# A minibinder against a Parolsenella DUF192 protein

The target was a DUF192 domain-containing protein from Parolsenella.

Target sequence, possibly a single domain of the protein: MRRVGGGGCERWARIEFDADAGLGRWGMRALVVTGFWGRLRGLLGTSRDDERAVPLLLVGCPSVHTLGMRYQLDVVLVDEGGLVLGSWRELPAGRVVRCAGARHALERPSCGEPWPVVGDRVELRNMWHVMGARDGQDE

Starting binder sequence: QTFDDLYDKLIENLVELYKKMKRKKKKGDKKKITKEFTKKVRKKFDKFFKEAREKSGVDIPPDDEFIDDFAEDLSEALFKN

This is the structural model for those sequences.
Amino acid sequence: MRRVGGGGCERWARIEFDADAGLGRWGMRALVVTGFWGRLRGLLGTSRDDERAVPLLLVGCPSVHTLGMRYQLDVVLVDEGGLVLGSWRELPAGRVVRCAGARHALERPSCGEPWPVVGDRVELRNMWHVMGARDGQDE
Amino acid sequence: QTFDDLYDKLIENLVELYKKMKRKKKKGDKKKITKEFTKKVRKKFDKFFKEAREKSGVDIPPDDEFIDDFAEDLSEALFKN
């Protein structure tokens, strides 16, 4: 069903982190997912060339599965402050990952761009500002 | 906490079901196995919804179309590998 949270149909967040050793700041946009069904589906049912095969920020989701995926995923699990607790690249289908203390998950179709590692701090910007939604409204 | 634990249990059960059906696919009719898989996936969701309501107070509206689509996507992955 539709997400209820404010003015828009889709919410996007900016995800930023340091690309280590002074290489500069790296960033991406991720579609914000807050609903139970959306978090369960993730990117399941898409091909790599599908327009829906975009990075997802799974809010309130302390674990990620790749069950049934047609391609590999890069995944990070972060705590409430954006500290990376777990980081995987090219996670194959049929896996489940989780970390104690994880509060959110970021997943993307695997690619060669930079990806955070454990111990990095990821900034989650514009997550609640772009669409006017506030945390807790969907529950 | 309790809801997150139940969710993780659902996922673990689906993973184990998937692995079991993957072993079966070598012997069976694809249509029959897909039908069996979908039925079992729905059973896992039914148990999860009941437990989520009873143990965590979370009442998730049923979405039969989602469950069927989800099971179909998993079944397609099953027979591709």
């Amino acid at each position: 069903m539709r997400r209820v949270g404010g003015g828009g149909c889709e919410r996007w967040a900016r995800i930023e982190f340091d690309a280590d050793a002074g290489l500069g700041r790296w960033g991406m946009r991720a579609l914000v997912v807050t609903g139970f069904w959306g978090r369960l589906r993730g990117l399941l049912g898409t091909s790599r060339d599908d327009e829906r095969a975009v990075p997802l920020l799974l809010v309130g989701c302390p674990s990620v599965h790749t069950l049934g995926m047609r391609y590999q995923l890069d995944v990070v699990l972060v705590d409430e402050g954006g500290l990376v607790l777990g980081s995987w690249r090219e996670l194959p289908a049929g896996r489940v990952v989780r970390c104690a203390g994880a509060r959110h998950a970021l997943e993307r179709p695997s690619c060669g761009e930079p990806w955070p590692v454990v111990g990095d701090r990821v900034e989650l910007r514009n997550m609640w500002h772009v669409m006017g939604a506030r945390d807790g409204q969907d529950e | 906490q309790t809801f997150d634990d139940l969710y993780d249990k659902l996922i673990e059960n689906l993973v184990e079901l998937y692995k079991k059906m993957k072993r079966k696919k070598k012997k069976g009719d694809k249509k029959k196995i897909t039908k069996e898989f979908t039925k079992k996936v729905r059973k896992k969701f039914d148990k999860f919804f009941k437990e989520a309501r009873e143990k965590s107070g979370v009442d998730i509206p049923p979405d039969d179309e989602f469950i069927d689509d989800f099971a179909e996507d998993l079944s397609e992955a099953l027979f591709k590998n």

All structures and outcomes here were predicted by computation, and none was checked by experiment.

## 1. F49S + D63S + D69T

After F49S + D63S + D69T, the binder was predicted to hold the target far more loosely than the starting design, which remained the incumbent. Binder F49 in helix 2 and D63 in the following loop had both rested against target W37, while D69 in helix 3 only grazed target R41. The variant could not be placed reliably, so its new contacts were unknown. Losing an aromatic neighbour of the tryptophan was a plausible cause, although the replacements were not tested separately.

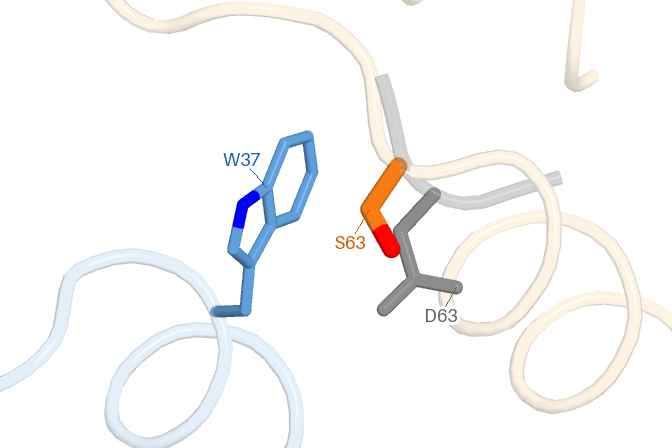
Binder replacement D63S beside target W37, with the old side chain in gray, the new one in orange and the target in blue. Dashes in these pictures mark polar contacts in a single prediction; the text counts only contacts that most of the models share.

## 2. F45Y

Predicted engagement of the target by the F45Y variant waned sharply. Binder F45, in helix 2, had lain against target W37 and L40, and with tyrosine there no dependable arrangement of the complex emerged. Since the only addition was a hydroxyl, this nonpolar site probably lacked either room or a hydrogen-bonding partner for it.

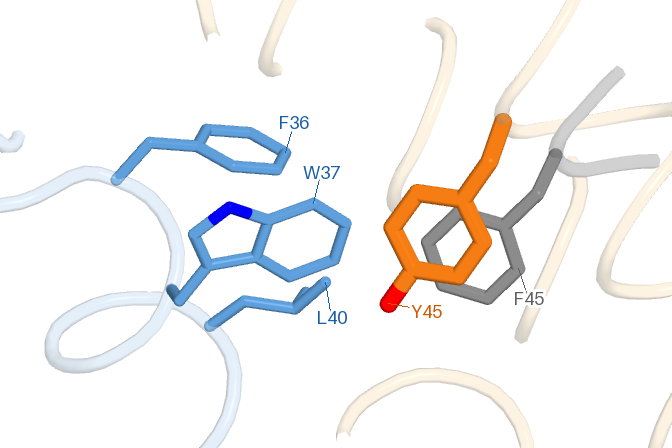
Binder replacement F45Y with target F36, W37 and L40.

## 3. F66D

The replacement F66D greatly raised the computed affinity, and this variant became the incumbent. In helix 3, binder F66 had touched target W37, L40 and R41, whereas aspartate met only W37. Binder D73 gained contact with target G45, and binder I60 and D63 lost theirs with the tryptophan. These contacts did not readily explain so large a gain. The ring may have crowded the interface, or a carboxylate may have been better suited to the neighbourhood of the target's arginine.

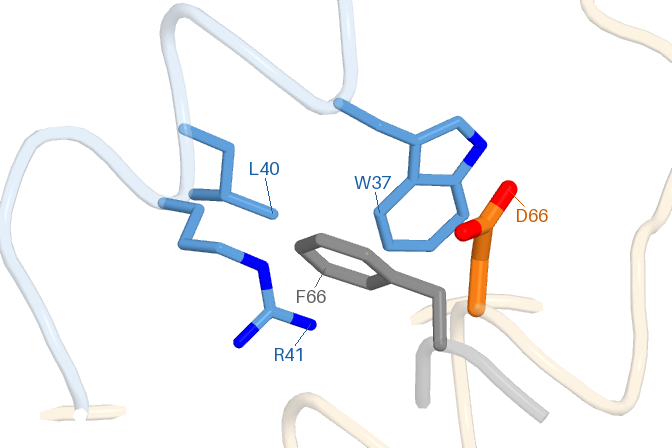
Binder replacement F66D with target W37, L40 and R41.

## 4. F45W + F49Y

After F45W + F49Y, the binder showed a predicted loss in affinity relative to the incumbent. Both helix 2 phenylalanines had met target F36 and W37, with binder F45 also reaching target L40. Tryptophan kept the aromatic partners but missed the leucine, and tyrosine made no lasting contact. Either larger ring may have fitted poorly, suggesting that aromatic character alone was not enough here.

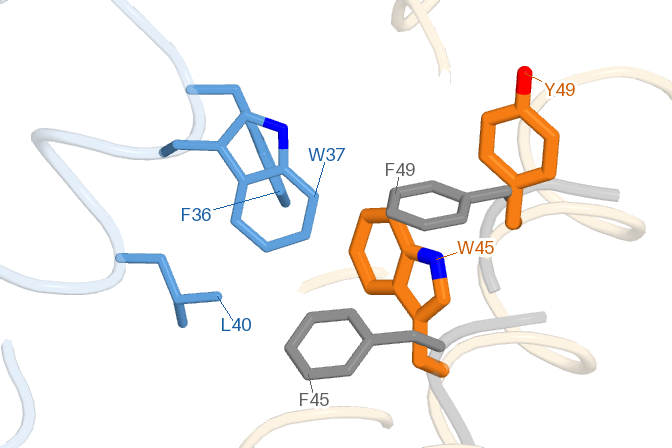
Binder replacements F45W + F49Y with target F36, W37 and L40.

## 5. L10F + D66S + D73A

It appeared from the model that L10F + D66S + D73A left affinity far lower. Binder D73 had formed a salt bridge with target R41 and touched L44 and G45. The binder now shifted, leaving its A73 brushing target S63 and R98. Binder position 66 left target W37 to hydrogen-bond with the backbone of target G94, and the bridge from binder E76 to target R70 broke. In helix 1, F10 found no regular partner. Removing both aspartates may have cost helix 3 its register on the target.

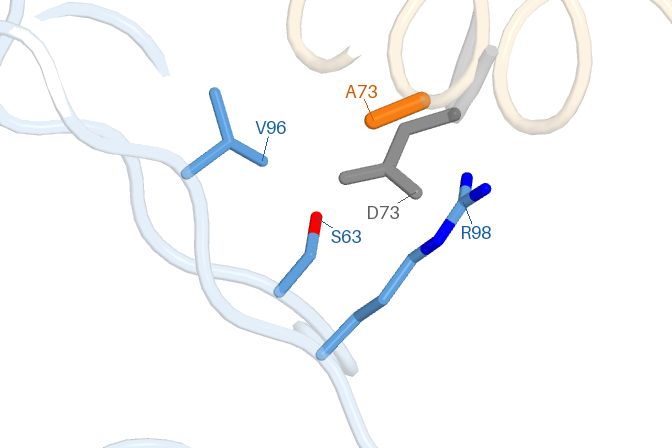
Binder replacement D73A near target S63, V96 and R98, with the old binder laid onto the new pose.

## 6. D4T + I11V

When D4T + I11V was tried, modelled binding held about steady, and the incumbent was retained. In helix 1, threonine only skimmed target P62, against which the aspartate had rested. Valine still reached target H65 despite being a carbon smaller than isoleucine. These positions seemed to tolerate modest changes in shape.

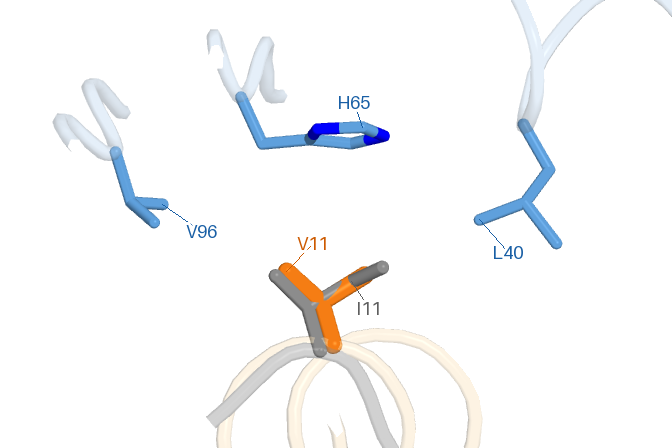
Binder replacement I11V with target L40, H65 and V96.

## 7. D8W

With D8W, the binder was expected to hold on about as tightly as the incumbent, which stayed in place. Binder D8, in helix 1, had made a hydrogen bond to target S63 and a salt bridge with R98. Tryptophan instead lay across target S63, V96 and R98. Its broad surface apparently made up for the polar interactions it displaced.

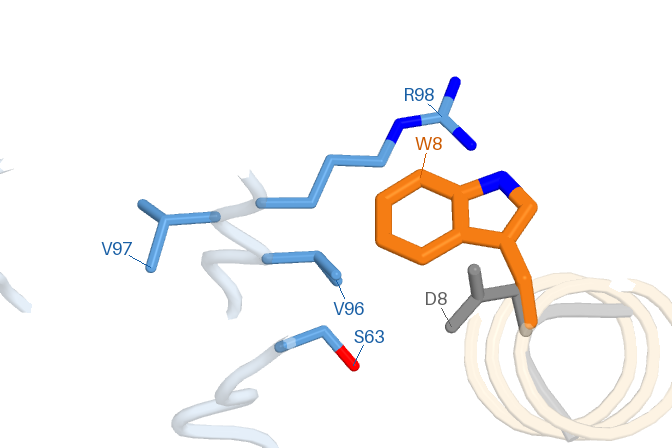
Binder replacement D8W with target S63, V96, V97 and R98.

## 8. Y7F + I67L + F70L

Computed engagement by the Y7F + I67L + F70L variant weakened greatly. Binder position 7 still met target F36 and L40, and binder position 67 still met target W37. The clearest change was at position 70 in helix 3, where phenylalanine had spanned target L40 and L44 but leucine reached only L40. Reduced coverage of this nonpolar patch was a likely contributor, though the other replacements could not be excluded.

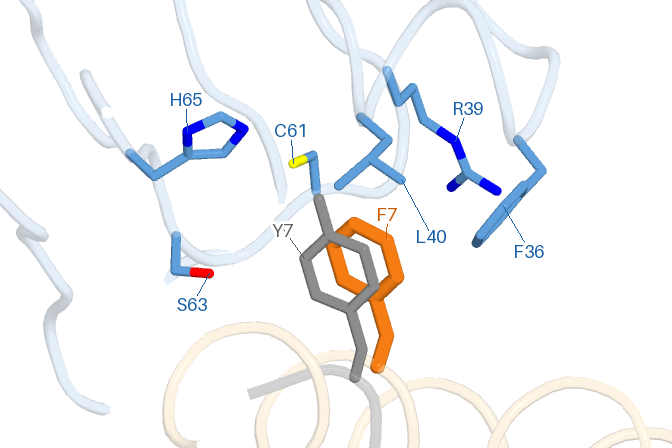
Binder replacement Y7F with target F36, R39, L40, C61, S63 and H65.

## 9. E76L

The replacement E76L kept predicted affinity essentially unchanged and was not carried forward. Binder E76, late in helix 3, had formed a salt bridge with target R70, which leucine merely brushed. Binder I11 meanwhile gained contact with target V96. The bridge seemed to be worth little, as is common when water competes for the charged groups.

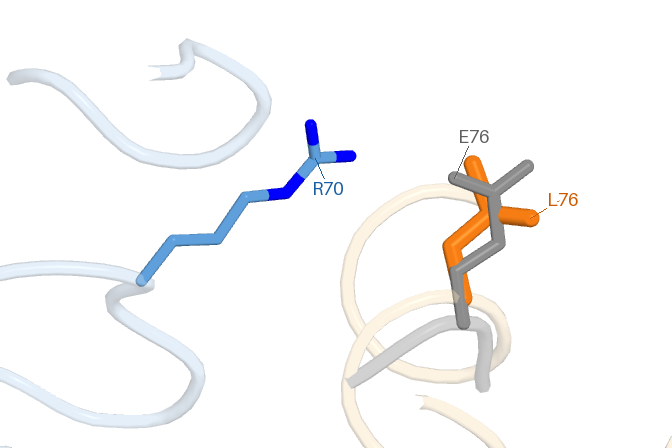
Binder replacement E76L beside target R70.

## 10. P62V + D73L

After P62V + D73L, the binder showed a computed gain in affinity and became the new incumbent. Binder L73 gave up the aspartate's salt bridge and its contact with target G45, lying instead against target R41 and L44. In the loop, binder V62 lightly touched target W37, where proline had made no consistent contact.

Elsewhere, binder F70 gained target W37, binder I11 gained target V96, and binder K80 met target R70 as the bridge from binder E76 disappeared. Arginine has a hydrocarbon stem, which together with the nearby target leucine could have offered L73 a good nonpolar seat. The valine's share of the gain remained unknown.

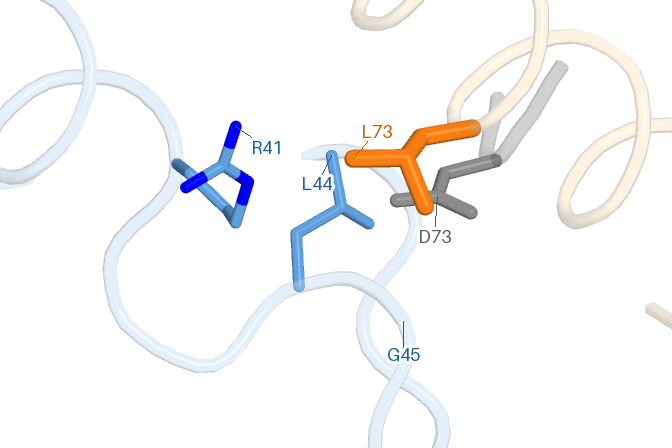
Binder replacement D73L with target R41, L44 and G45.

## 11. F48I + L73V

The prediction suggested that F48I + L73V left affinity much lower. In helix 2, isoleucine lost the contact that binder F48 had made with target F36. In helix 3, valine kept target L44 but no longer reached R41. Both new side chains were smaller and branched close to the backbone, so insufficient reach at either site could have explained the loss.

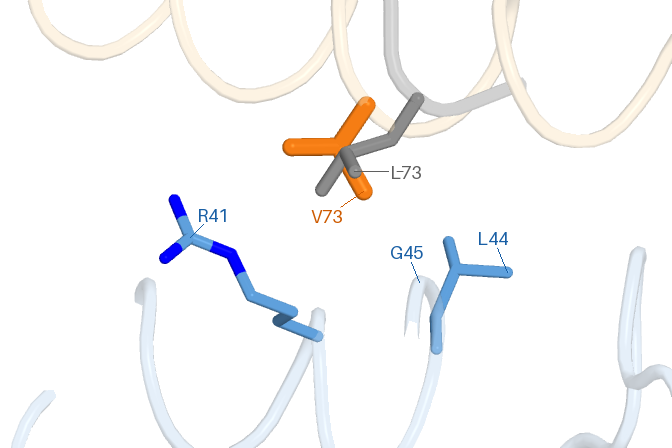
Binder replacement L73V with target R41, L44 and G45.

## 12. F49L + E65I

When F49L + E65I was tried, binding dropped in the model. Binder F49 had touched target F36 and W37, and leucine held neither. In helix 3, binder I65 only grazed target R2, where glutamate had had no regular partner. Binder D69 gained a salt bridge with that arginine, while binder K80 left target R70. Every variant replacing binder F49 had now fared worse, which pointed to its ring, although it had never been changed alone.

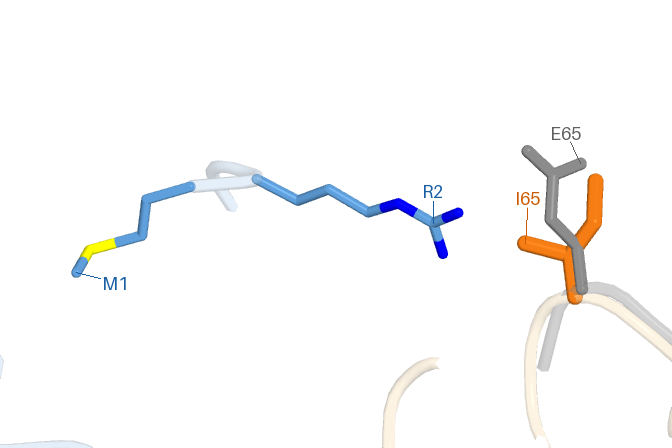
Binder replacement E65I with target M1 and R2.

## 13. D8V + I11L + K30R

After D8V + I11L + K30R, the binder was predicted to grip the target more tightly than the incumbent and took its place. Binder L11 added target S63 to the H65 and V96 contacts that isoleucine had made. Binder V8 stayed against target R98 but gave up the aspartate's hydrogen bond and salt bridge. Position 30, in helix 2, had no settled contact before or after.

The neighbours in helix 1 rearranged as well. Binder D5 replaced E12 in bridging to target R98, binder Y7 gained target P62, and binder F3 left target F36. A better nonpolar fit, with the arginine's charge still paired, was a reasonable explanation, but no single replacement could be credited.

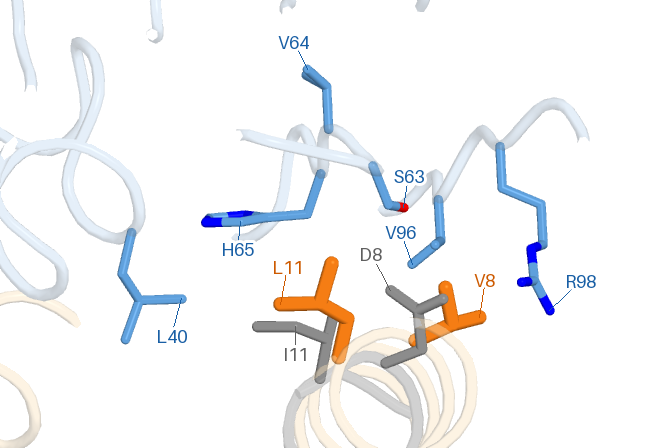
Binder replacements D8V + I11L with target L40, S63, V64, H65, V96 and R98.

## 14. V8L

Modelled engagement by the V8L variant persisted almost unchanged, so valine was kept. Leucine leaned on target R98 as valine had, while binder Y7 lost contact with target P62. As with the earlier tryptophan, extra bulk at binder position 8 seemed to be accommodated without any benefit.

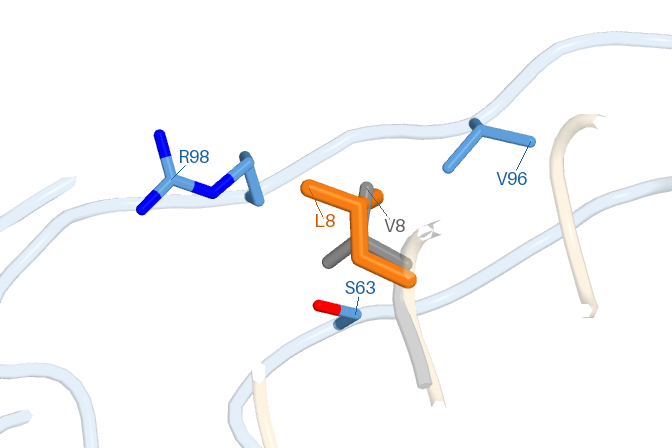
Binder replacement V8L with target S63, V96 and R98.

## 15. Y18F + D63P + F70Y

Together, Y18F + D63P + F70Y lowered the predicted affinity. Binder position 18 still touched target L67, and binder loop position 63 remained without a steady partner. Binder Y70 kept target W37, L40 and L44, lost R41, and formed a hydrogen bond to target H65. That bond may not have repaid the cost of taking a hydroxyl out of water, or proline may have constrained the loop unfavorably.

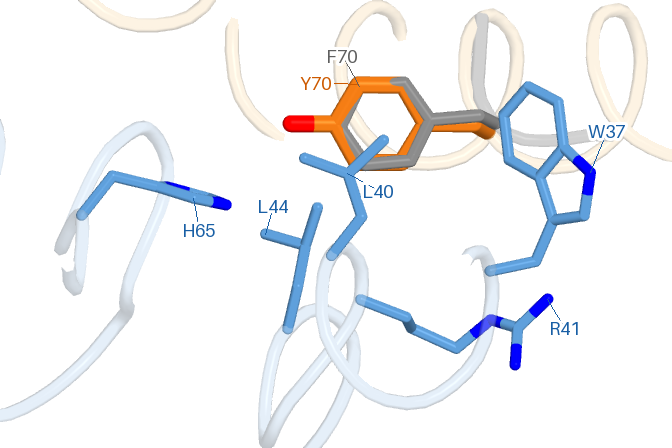
Binder replacement F70Y with target W37, L40, R41, L44 and H65.

## 16. I60L + I67K + A77V

After I60L + I67K + A77V, the binder showed approximate parity in computed affinity with the incumbent, which was retained. Binder L60 still met target F36, and binder K67 still met target W37, perhaps through its methylene chain. Binder V77 added target L44 to alanine's contact with G68, and binder L78 reached target L67. Possibly offsetting these gains, binder F45 left target F36, and binder D66 lost a hydrogen bond it had by then acquired with target W37.

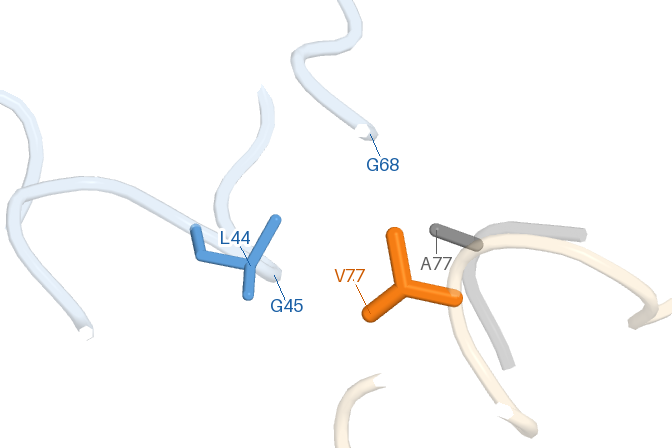
Binder replacement A77V with target L44, G45 and G68.

## 17. D63P + F70Y

It seemed from the computation that D63P + F70Y left affinity lower. Binder Y70 again traded contact with target R41 for a hydrogen bond to target H65, and the proline again found no partner. The hydrogen bond from binder D66 to target W37 was also lost. Y18F was therefore unnecessary for a decline like that of variant 15, although the effects of proline and tyrosine remained entangled.

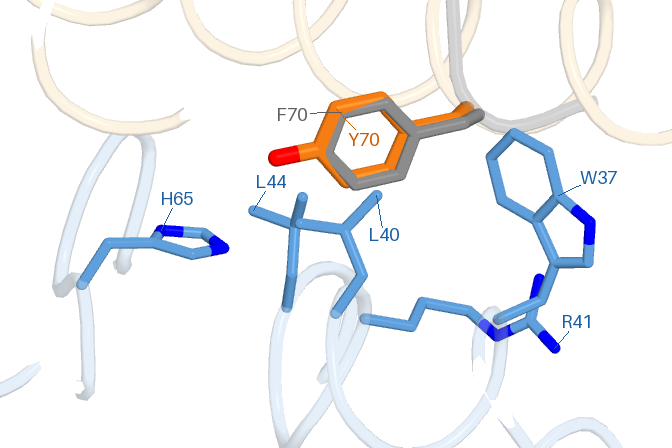
Binder replacement F70Y among target W37, L40, R41, L44 and H65.

## 18. V15A

When V15A was tried, predicted binding held roughly level, and the incumbent stood. Alanine in helix 1 still touched target L67, although binder Y18 no longer did. Binder L11 gained target V64, while binder D5 lost its bridge to target R98. Small adjustments along the helix apparently absorbed the loss of bulk.

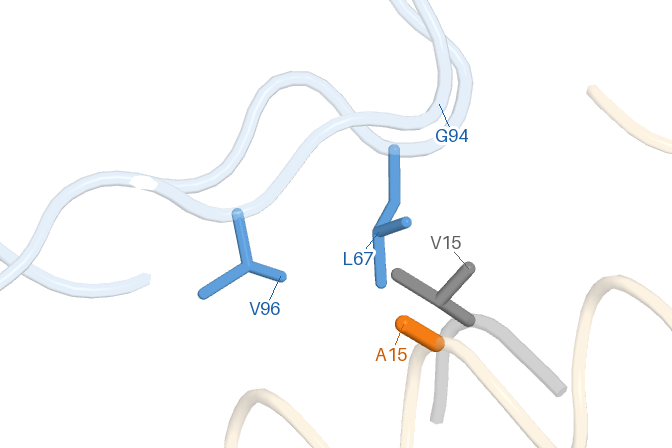
Binder replacement V15A with target L67, G94 and V96.

## 19. F70L + L73I

After F70L + L73I, the binder was expected to hold the target more loosely than the incumbent. Binder F70 had covered target W37, L40, R41 and L44, of which leucine retained only L40. Binder I73, like the earlier valine, kept target L44 but missed R41. A new backbone hydrogen bond between binder P61 and target W37 apparently could not compensate for the thinner packing along helix 3.

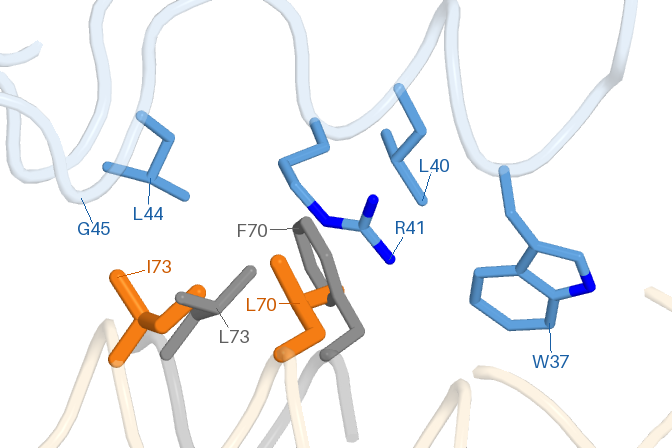
Binder replacements F70L + L73I with target W37, L40, R41, L44 and G45.

## What the target wanted from a binder

The best design was variant 13, which carried D8V + I11L + K30R + P62V + F66D + D73L and was predicted to bind far better than the starting design.

Final binder sequence: QTFDDLYVKLLENLVELYKKMKRKKKKGDRKKITKEFTKKVRKKFDKFFKEAREKSGVDIPVDDEDIDDFAELLSEALFKN

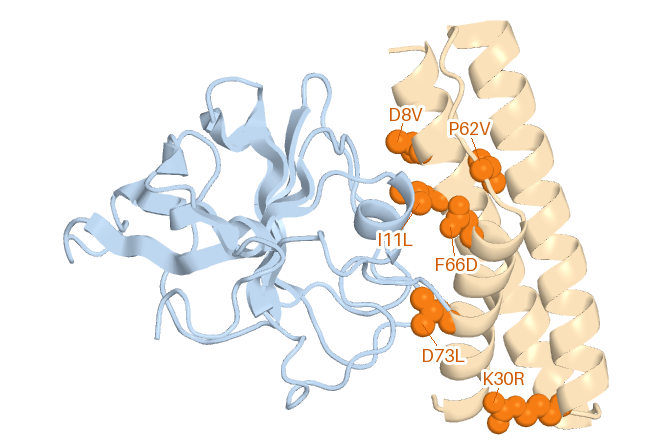
The final complex, with the target in pale blue, the binder in pale orange and the side chains that differ from the start as orange spheres.

The predictions favored a close nonpolar fit around the target's helical residues F36, W37, L40 and R41 and the adjoining L44. Binder phenylalanines 45, 48, 49 and 70 supplied much of it, supported by Y7, I60 and I67. Every variant that altered one of those phenylalanines fared worse, although only F45Y isolated the effect. At binder position 66, aspartate was strongly preferred to phenylalanine and ultimately hydrogen-bonded to target W37. At position 73, the favored designs had leucine, which reached both target R41 and L44.

Against the target's loop residues S63, H65, V96 and R98, the predictions favored a combination containing binder L11 and V8. This side was more forgiving: binder position 8 accepted varied side chains, and position 15 accepted alanine. The salt bridges from binder D8 and E76 could each be exchanged for a nonpolar side chain at no evident cost.

The predictions argued against a hydroxyl on the ring at binder position 45 and against phenylalanine at 66. Less conclusively, they disfavored smaller or more polar substitutes for the other interface phenylalanines, and alanine, valine or isoleucine at 73. A new hydrogen bond or salt bridge was no assurance of better predicted binding when packing around the target's helix was lost.